# Fitting a helical minibinder to an MD-2-related protein

A tyrosine on a proline-rich loop marks one side of this site on the MD-2-related lipid-recognition domain-containing protein from Microctonus. Beside it lies a patch of leucines and isoleucines, which a 78-residue minibinder meets mainly through its third helix.

Target sequence: MSAKVFFILIFCVVTTLQYTPFTACKSGSTPFELRLEGCTKSPCILASGKDVEAECDFAVVADTKDLKPVVLIQLFDESINYPLPEPDACTSLIDNDCPLDEGESVTYTLKMPIPDLSMQLTLHFQFSLMDSKNNTHVCFEFDAKIDN

Starting binder: NEEELSEEEIELIEEMIEEMKEFIEKMKESGGPDEDMIEKAEKMIEKIEENEGSEDFKEVQVLVFLYAILKQNYYQNQ

The predicted pose of the binder on its target:
Amino acid sequence: MSAKVFFILIFCVVTTLQYTPFTACKSGSTPFELRLEGCTKSPCILASGKDVEAECDFAVVADTKDLKPVVLIQLFDESINYPLPEPDACTSLIDNDCPLDEGESVTYTLKMPIPDLSMQLTLHFQFSLMDSKNNTHVCFEFDAKIDN
Amino acid sequence: NEEELSEEEIELIEEMIEEMKEFIEKMKESGGPDEDMIEKAEKMIEKIEENEGSEDFKEVQVLVFLYAILKQNYYQNQ
């Protein structure tokens, strides 16, 4: 047995770790990483009536003074705009403040309340961060099941 | 069967619809920001009531979700 084989195995384990799988939107940049609490495979299991907490790492695509979260939920043929309690994403950045410069790496902290439901539902989420000039700085999609 | 409704499920849906209609009237009187979501909910209610048990289960699931959001938003804004 060679030391090279042992080193490769350790390195592969570290480099293949991924917290939350996501899919790209039709337009807008994808995040470097998504870390939705308790979700490492699709669909994410979300608790009815509990806040979802996540972190999203991305690069700013254009200079901006503002940033807002846009959550679209798809349930069958219906697309529903789901407003977040904190509509100013600038207040939810880790170690960064608006204004933001093009190319800057940023982490957004998502806090999204899940309504209290009397039944289980499977939802498709599209999350994006947009500015007032309609630039989409990051966009990703994921499937979730709301569990009672 | 997941697509067919039991008598118990039908009764629960009817009770939910009546509660929801009352709640929607309160929200419409206040002129709240959920105007599009309210319109979607009213459309789903109309479809469910017109079809009298022949509706697809999907419409009921959309209505349940919309109502839960509307309730959450209403109590957060009080």
């Amino acid at each position: 047995m060679s030391a090279k084989v042992f080193f490769i195995l350790i390195f592969c384990v570290v480099t293949t770790l991924q917290y939350t799988p996501f899919t790209a939107c039709k337009s807008g940049s994808t995040p470097f990483e998504l870390r939705l609490e308790g979700c490492t495979k699709s669909p994410c299991i979300l608790a009815s009536g509990k806040d979802v907490e996540a972190e999203c790492d991305f690069a700013v695509v254009a200079d901006t003074k503002d940033l807002k979260p846009v959550v679209l939920i798809q349930l069958f043929d219906e697309s529903i705009n789901y407003p977040l309690p904190e509509p100013d994403a600038c207040t939810s950045l880790i170690d960064n403040d608006c204004p933001l410069d093009e190319g800057e790496s940023v982490t957004y902290t998502l806090k999204m309340p899940i309504p209290d439901l009397s039944m289980q539902l499977t939802l498709h989420f599209q999350f994006s961060l947009m500015d007032s000039k309609n630039n989409t700085h990051v966009c990703f999609e994921f499937d979730a099941k709301i569990d009672n | 069967n997941e697509e067919e409704l039991s008598e118990e499920e039908i009764e629960l849906i009817e009770e939910m619809i009546e509660e929801m209609k009352e709640f929607i009237e309160k929200m419409k009187e206040s002129g709240g920001p959920d105007e599009d979501m309210i319109e979607k909910a009213e459309k789903m209610i109309e479809k469910i009531e017109e079809n009298e048990g022949s509706e697809d289960f999907k419409e009921v699931q959309v209505l349940v979700f919309l109502y839960a959001i509307l309730k959450q938003n209403y109590y957060q804004n009080q």

All structures and outcomes here are computed predictions, and none has been measured. Each variant is made from the running best, initially the starting binder, and compared with it.

## 1. K58L, V62I and F65Q

On binder helix 3, Lys58 touches target Phe76, Val62 touches target Leu75 and Glu78, and Phe65 sits among target Ile73, Leu75, Ile80, Leu117, Leu121 and Leu123. What do K58L, V62I and F65Q do together?

The variant ranks far lower, with no reliable placement on the target. A polar glutamine in the hydrophobic patch is a plausible cause, but the three effects cannot be separated.

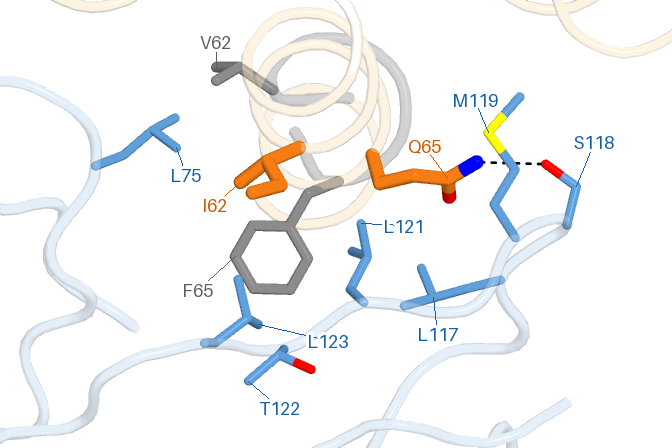
F65Q and V62I near target Leu75, Leu117, Leu121 and Leu123, with old side chains gray, new ones orange and target residues blue. Dashes in these pictures mark polar contacts in a single prediction; the discussion ignores those that don't recur across predictions.

## 2. K58L, V62I and Q72Y

Further along helix 3, binder Gln72 hydrogen-bonds to target Tyr82 and rests against Pro113 and Pro115. How does Q72Y fare alongside K58L and V62I?

This combination also ranks far lower, and its pose is uncertain. Phe65 is intact, so the trouble may be the ring at 72 or the lost lysine, though neither is isolated.

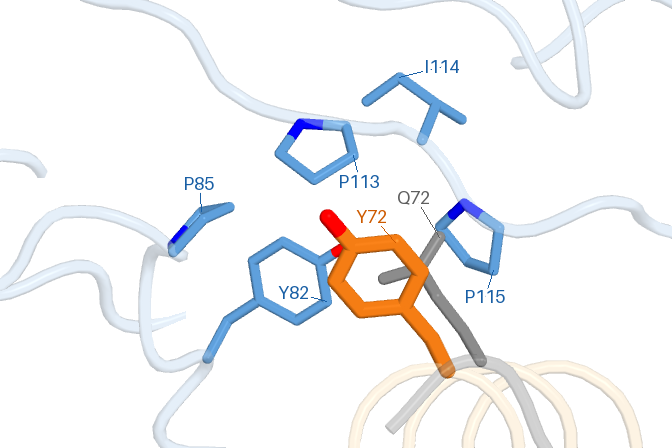
Q72Y near target Tyr82, Pro113 and Pro115, with the variant laid onto the earlier design's pose.

## 3. V62I, L66G and I69V

In helix 3, binder Leu66 contacts target Ile80, and binder Ile69 contacts target Tyr82. What follows from combining V62I, L66G and I69V?

Together they are expected to hurt greatly, and no dependable complex emerges. Glycine removes a side chain and tends to destabilize helices, making L66G a reasonable but unproven suspect.

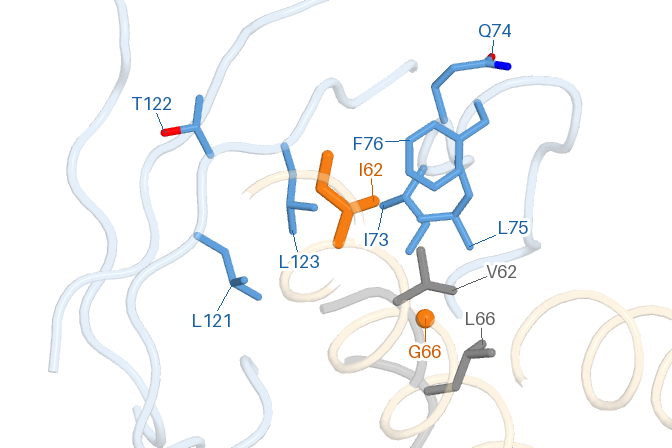
V62I and L66G with target Ile73, Leu75 and Phe76.

## 4. Q72F

Binder Gln72 offers target Tyr82 a hydrogen-bonding amide. What happens with Q72F alone?

The design ranks far lower. Phenylalanine touches target Pro113 but loses Pro115 and the bond to Tyr82, suggesting that a rigid nonpolar ring fits poorly here.

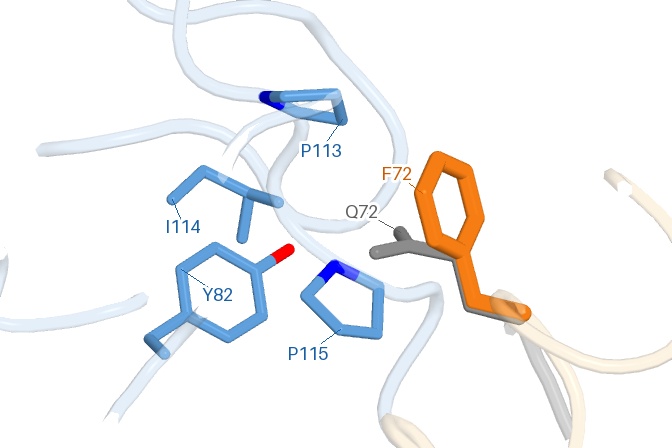
Q72F beside target Tyr82, Pro113 and Pro115.

## 5. F65Y

Binder Phe65 lies among the target's leucines and isoleucines. How does F65Y, which adds a hydroxyl, compare?

It ranks far lower, and the binder cannot be placed with confidence. The hydroxyl probably finds neither room nor a hydrogen-bond partner in the patch.

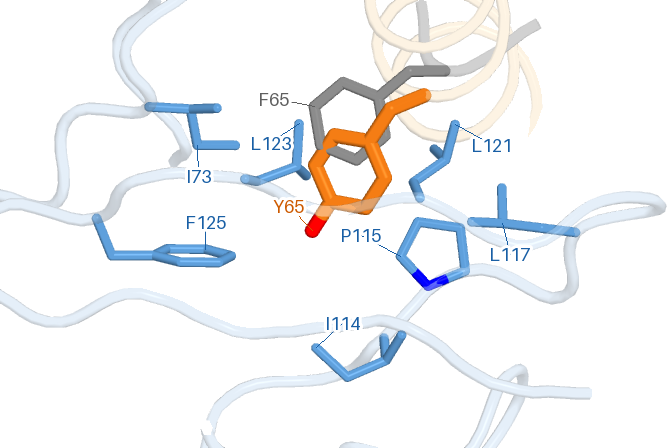
F65Y among target Ile73, Leu117, Leu121 and Leu123.

## 6. V64I

Binder Val64, on helix 3, leans on target Met119. Does the extra carbon of V64I matter?

The ranking is about the same, so valine stays. Isoleucine still meets Met119, apparently doing the same job. Binder Met37 gains contact with target Ile80 and Pro83, and binder Phe65 with target Pro115, without evident benefit.

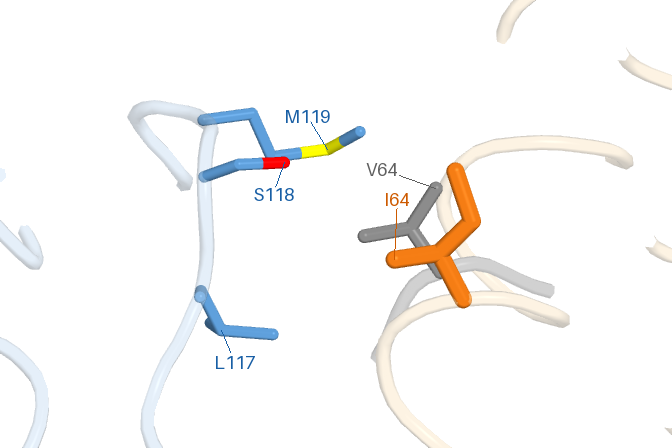
V64I beside target Leu117, Ser118 and Met119.

## 7. F65E

The ring of binder Phe65 touches target Ile73, Leu75 and their hydrophobic neighbors. What does F65E do?

This substitution is expected to hurt severely. No trustworthy pose results, likely because burying a charge without a partner is costly.

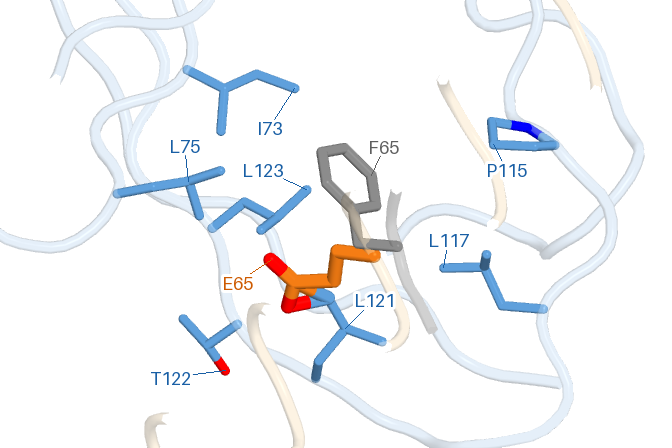
F65E among target Ile73, Leu75, Leu121 and Leu123.

## 8. L66E

Binder Leu66 lies against target Ile80. How does a charge fare here, with L66E?

The variant ranks lower. Glutamate still reaches Ile80, but the salt bridge from binder Lys40 on helix 2 to target Glu78 disappears. An acid is probably a poor match for isoleucine and may also disturb that charge pair.

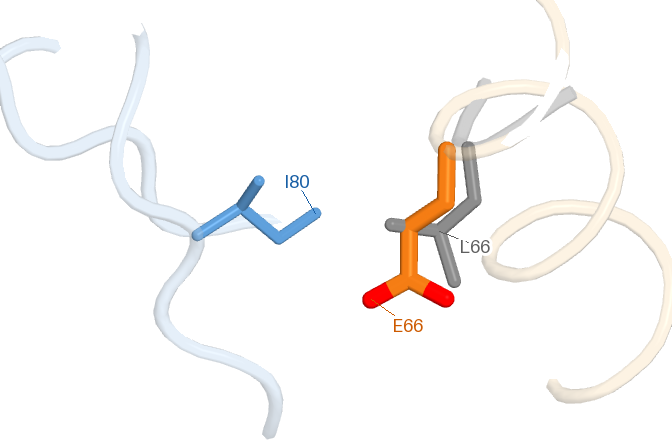
L66E beside target Ile80.

## 9. K58F

Binder Lys58 rests against the loop residue Phe76 of the target. What comes of placing a ring there with K58F?

The result ranks far lower, with no convincing pose. The contacts do not explain why, though this position may need lysine's flexibility or charge.

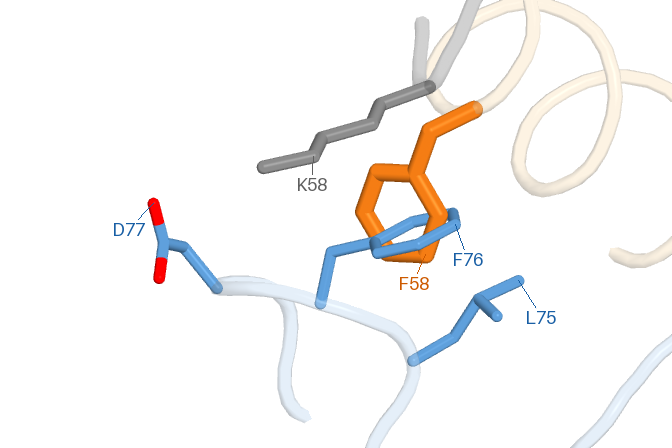
K58F near target Leu75, Phe76 and Asp77, with the variant laid onto the earlier design's pose.

## 10. A68L

Binder Ala68 on helix 3 meets target Pro115 and Leu117. What is the effect of enlarging it through A68L?

The larger side chain is expected to hurt. It keeps Pro115 but loses Leu117, and binder Gln72 also loses Pro115. New contacts from binder Met37, Val62 and Phe65 do not compensate. Alanine probably lets the helix sit closer to this loop.

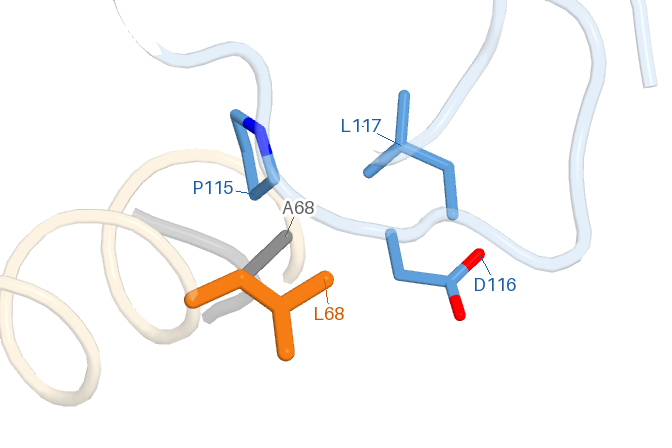
A68L beside target Pro115, Asp116 and Leu117.

## 11. F65L

Binder Phe65 spans the target's patch from Ile80 to Leu117 and Leu121. How does the smaller side chain of F65L fare?

It ranks higher and becomes the running best. Leucine keeps target Ile73, Leu75, Ile80 and Leu123 while releasing Leu117 and Leu121. Binder Val64 gains target Leu117, binder Ile69 gains target Pro115, and binder Gln72 shifts its packing from target Pro115 to Tyr82. A compact hydrophobic residue may let the surrounding helix settle more comfortably.

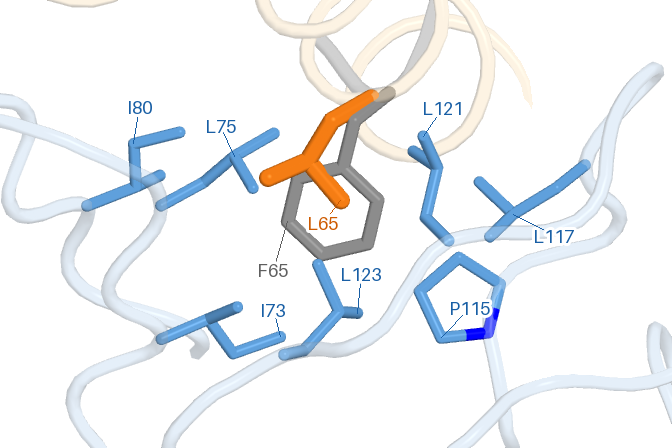
F65L among target Ile73, Leu75, Ile80 and Leu123.

## 12. M44Y, L65V and L66I

Binder Met44 on helix 2 touches target Glu78, binder Leu65 occupies the patch, and binder Leu66 touches target Ile80. What do M44Y, L65V and L66I produce?

There is little change in rank, and none is kept. Tyr44 retains target Glu78 and Ile66 retains target Ile80, while Val65 touches only Ile80. Position 65 seems to tolerate a smaller aliphatic residue, although opposing effects could be cancelling.

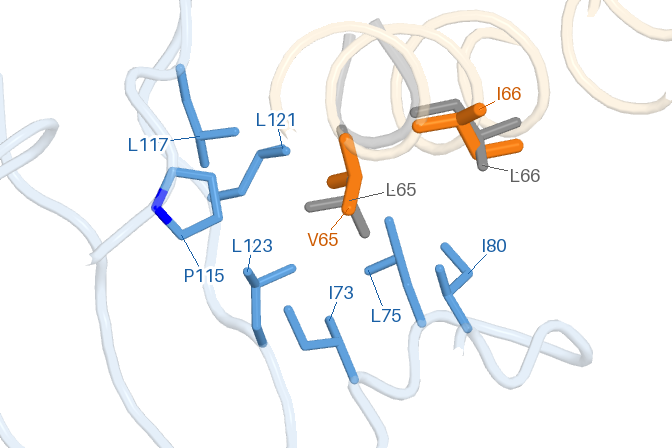
L65V and L66I near target Ile73, Leu75 and Ile80.

## 13. Q76F

Near the end of helix 3, binder Gln76 only grazes target Pro85 and Pro113. Does Q76F make a difference?

The variant ranks roughly level and is set aside. The ring rests on Pro85, but this peripheral contact seems to add little.

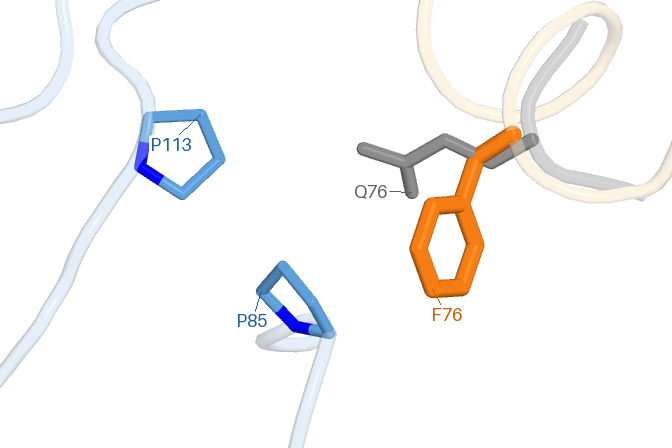
Q76F near target Pro85 and Pro113.

## 14. V62I

Binder Val62 contacts target Leu75 and Glu78. What does V62I do by itself?

Its rank is essentially unchanged, and valine remains. Isoleucine keeps both contacts and adds target Phe76, while binder Lys40 gains packing against Glu78. This suggests that other substitutions caused the earlier losses involving V62I, although those variants came from the starting binder.

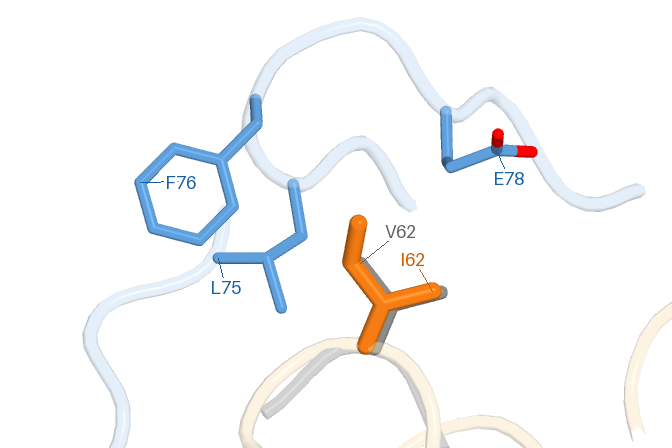
V62I beside target Leu75, Phe76 and Glu78.

## 15. M37L

In the running best, binder Met37 reaches from helix 2 to target Ile80. What happens with M37L?

The substitution is expected to help and is carried forward. Leucine only brushes Ile80, binder Gln61 picks up contact with target Met119, and binder Lys40 loses its salt bridge to target Glu78. These contacts do not readily explain the gain; leucine may improve the binder's internal packing.

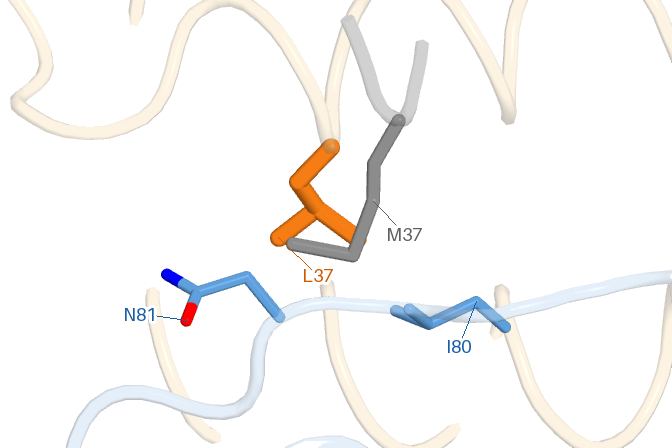
M37L near target Ile80 and Asn81.

## 16. Q76F with Leu37 present

Binder Gln76 still makes only glancing contact with target Pro85 and Pro113. How does Q76F fare on this background?

Again the ranking hardly moves, so glutamine stays. The ring now lies against both prolines, which suggests that more nonpolar contact here is worth little.

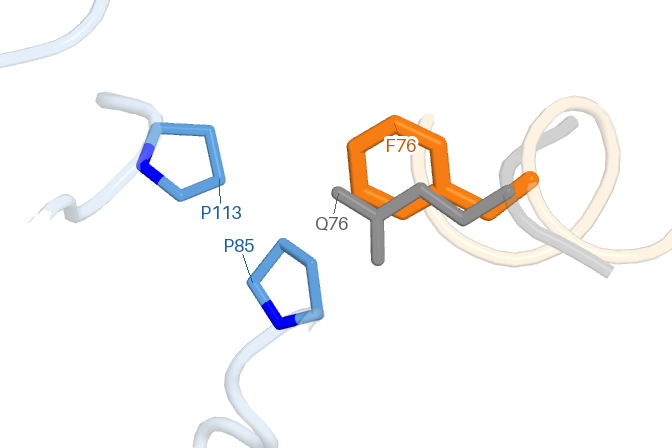
Q76F with target Pro85 and Pro113.

## 17. E50K, I69V and N73Q

Binder Glu50 on helix 2 has no lasting target contact. On helix 3, Ile69 touches target Ile80, Tyr82 and Pro115, and Asn73 just reaches target Pro83. What do E50K, I69V and N73Q do together?

The variant ranks higher and takes over as the running best. Lys50 still lacks a steady partner, and Val69 keeps target Tyr82 and Pro115. Binder Gln73 and Gln76 both hydrogen-bond to the backbone of target Pro83, and lie against Pro83 and Pro85 respectively. Binder Val62 gains target Phe76, while binder Gln72 loses its bond to Tyr82. The longer reach of Gln73 may anchor the loop, but no single substitution can be credited.

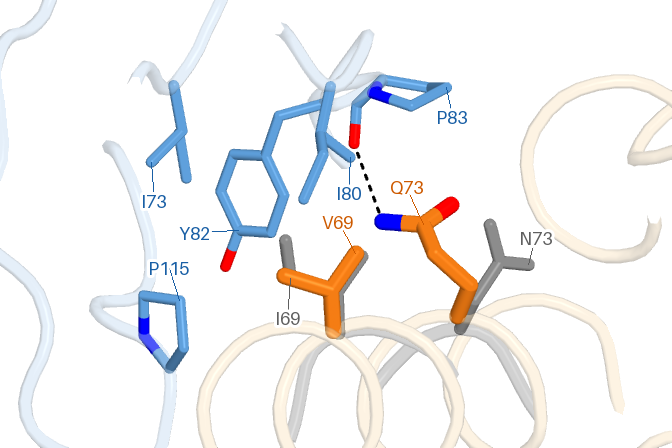
I69V and N73Q near target Ile80, Tyr82, Pro83 and Pro115.

## 18. Q72L

Binder Gln72 now touches target Tyr82 and Pro113 without a hydrogen bond. What does Q72L do?

It ranks lower and is dropped. Leucine keeps both contacts, but binder Ala68 loses target Leu117, Val69 loses target Pro115, and Gln73 loses its bond to target Pro83. Glutamine's shape or polarity may help seat its neighbors even without a bond of its own.

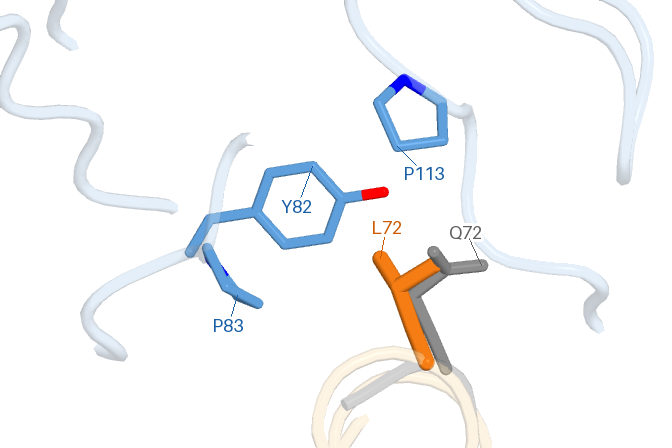
Q72L beside target Tyr82, Pro83 and Pro113.

## The overall best design

Variant 17 is the overall best, carrying M37L, E50K, F65L, I69V and N73Q. It ranks far higher than the start, and its interface is predicted with confidence.

Final binder: NEEELSEEEIELIEEMIEEMKEFIEKMKESGGPDEDLIEKAEKMIEKIEKNEGSEDFKEVQVLVLLYAVLKQQYYQNQ

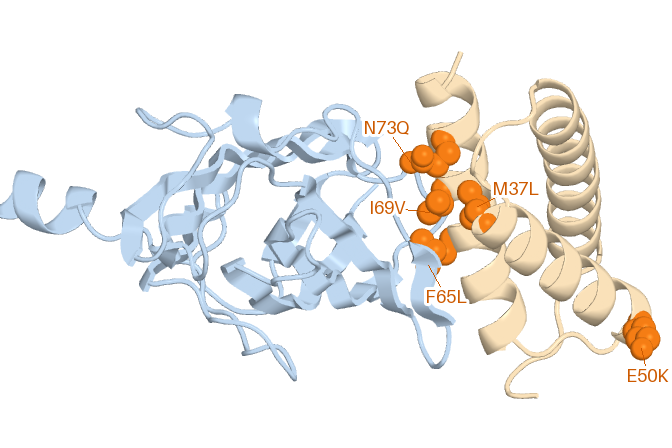
The whole final complex, with the target pale blue, the binder pale orange and side chains that differ from the start as orange spheres.

## What this target wants

The predictions favor an interface carried by helix 3, with an aliphatic residue at binder position 65 facing target Ile73, Leu75, Ile80 and Leu123. Leucine ranks higher there than phenylalanine. Around it, the best design has aliphatic side chains at 62, 64, 66 and 69, a small alanine at 68, lysine at 58 and glutamine at 61. On helix 2, leucine is preferred to methionine at 37.

Toward the target's prolines, the predictions favor glutamine at binder position 72. Glutamines at 73 and 76 supply modelled hydrogen bonds to the backbone of target Pro83, though their separate value is untested.

Polar or charged groups at binder position 65, phenylalanine at 58, glutamate at 66, leucine at 68 and hydrophobic replacements at 72 are all expected to hurt. Extra nonpolar bulk at 62, 64 or 76 brings no clear predicted benefit, even when it adds contact.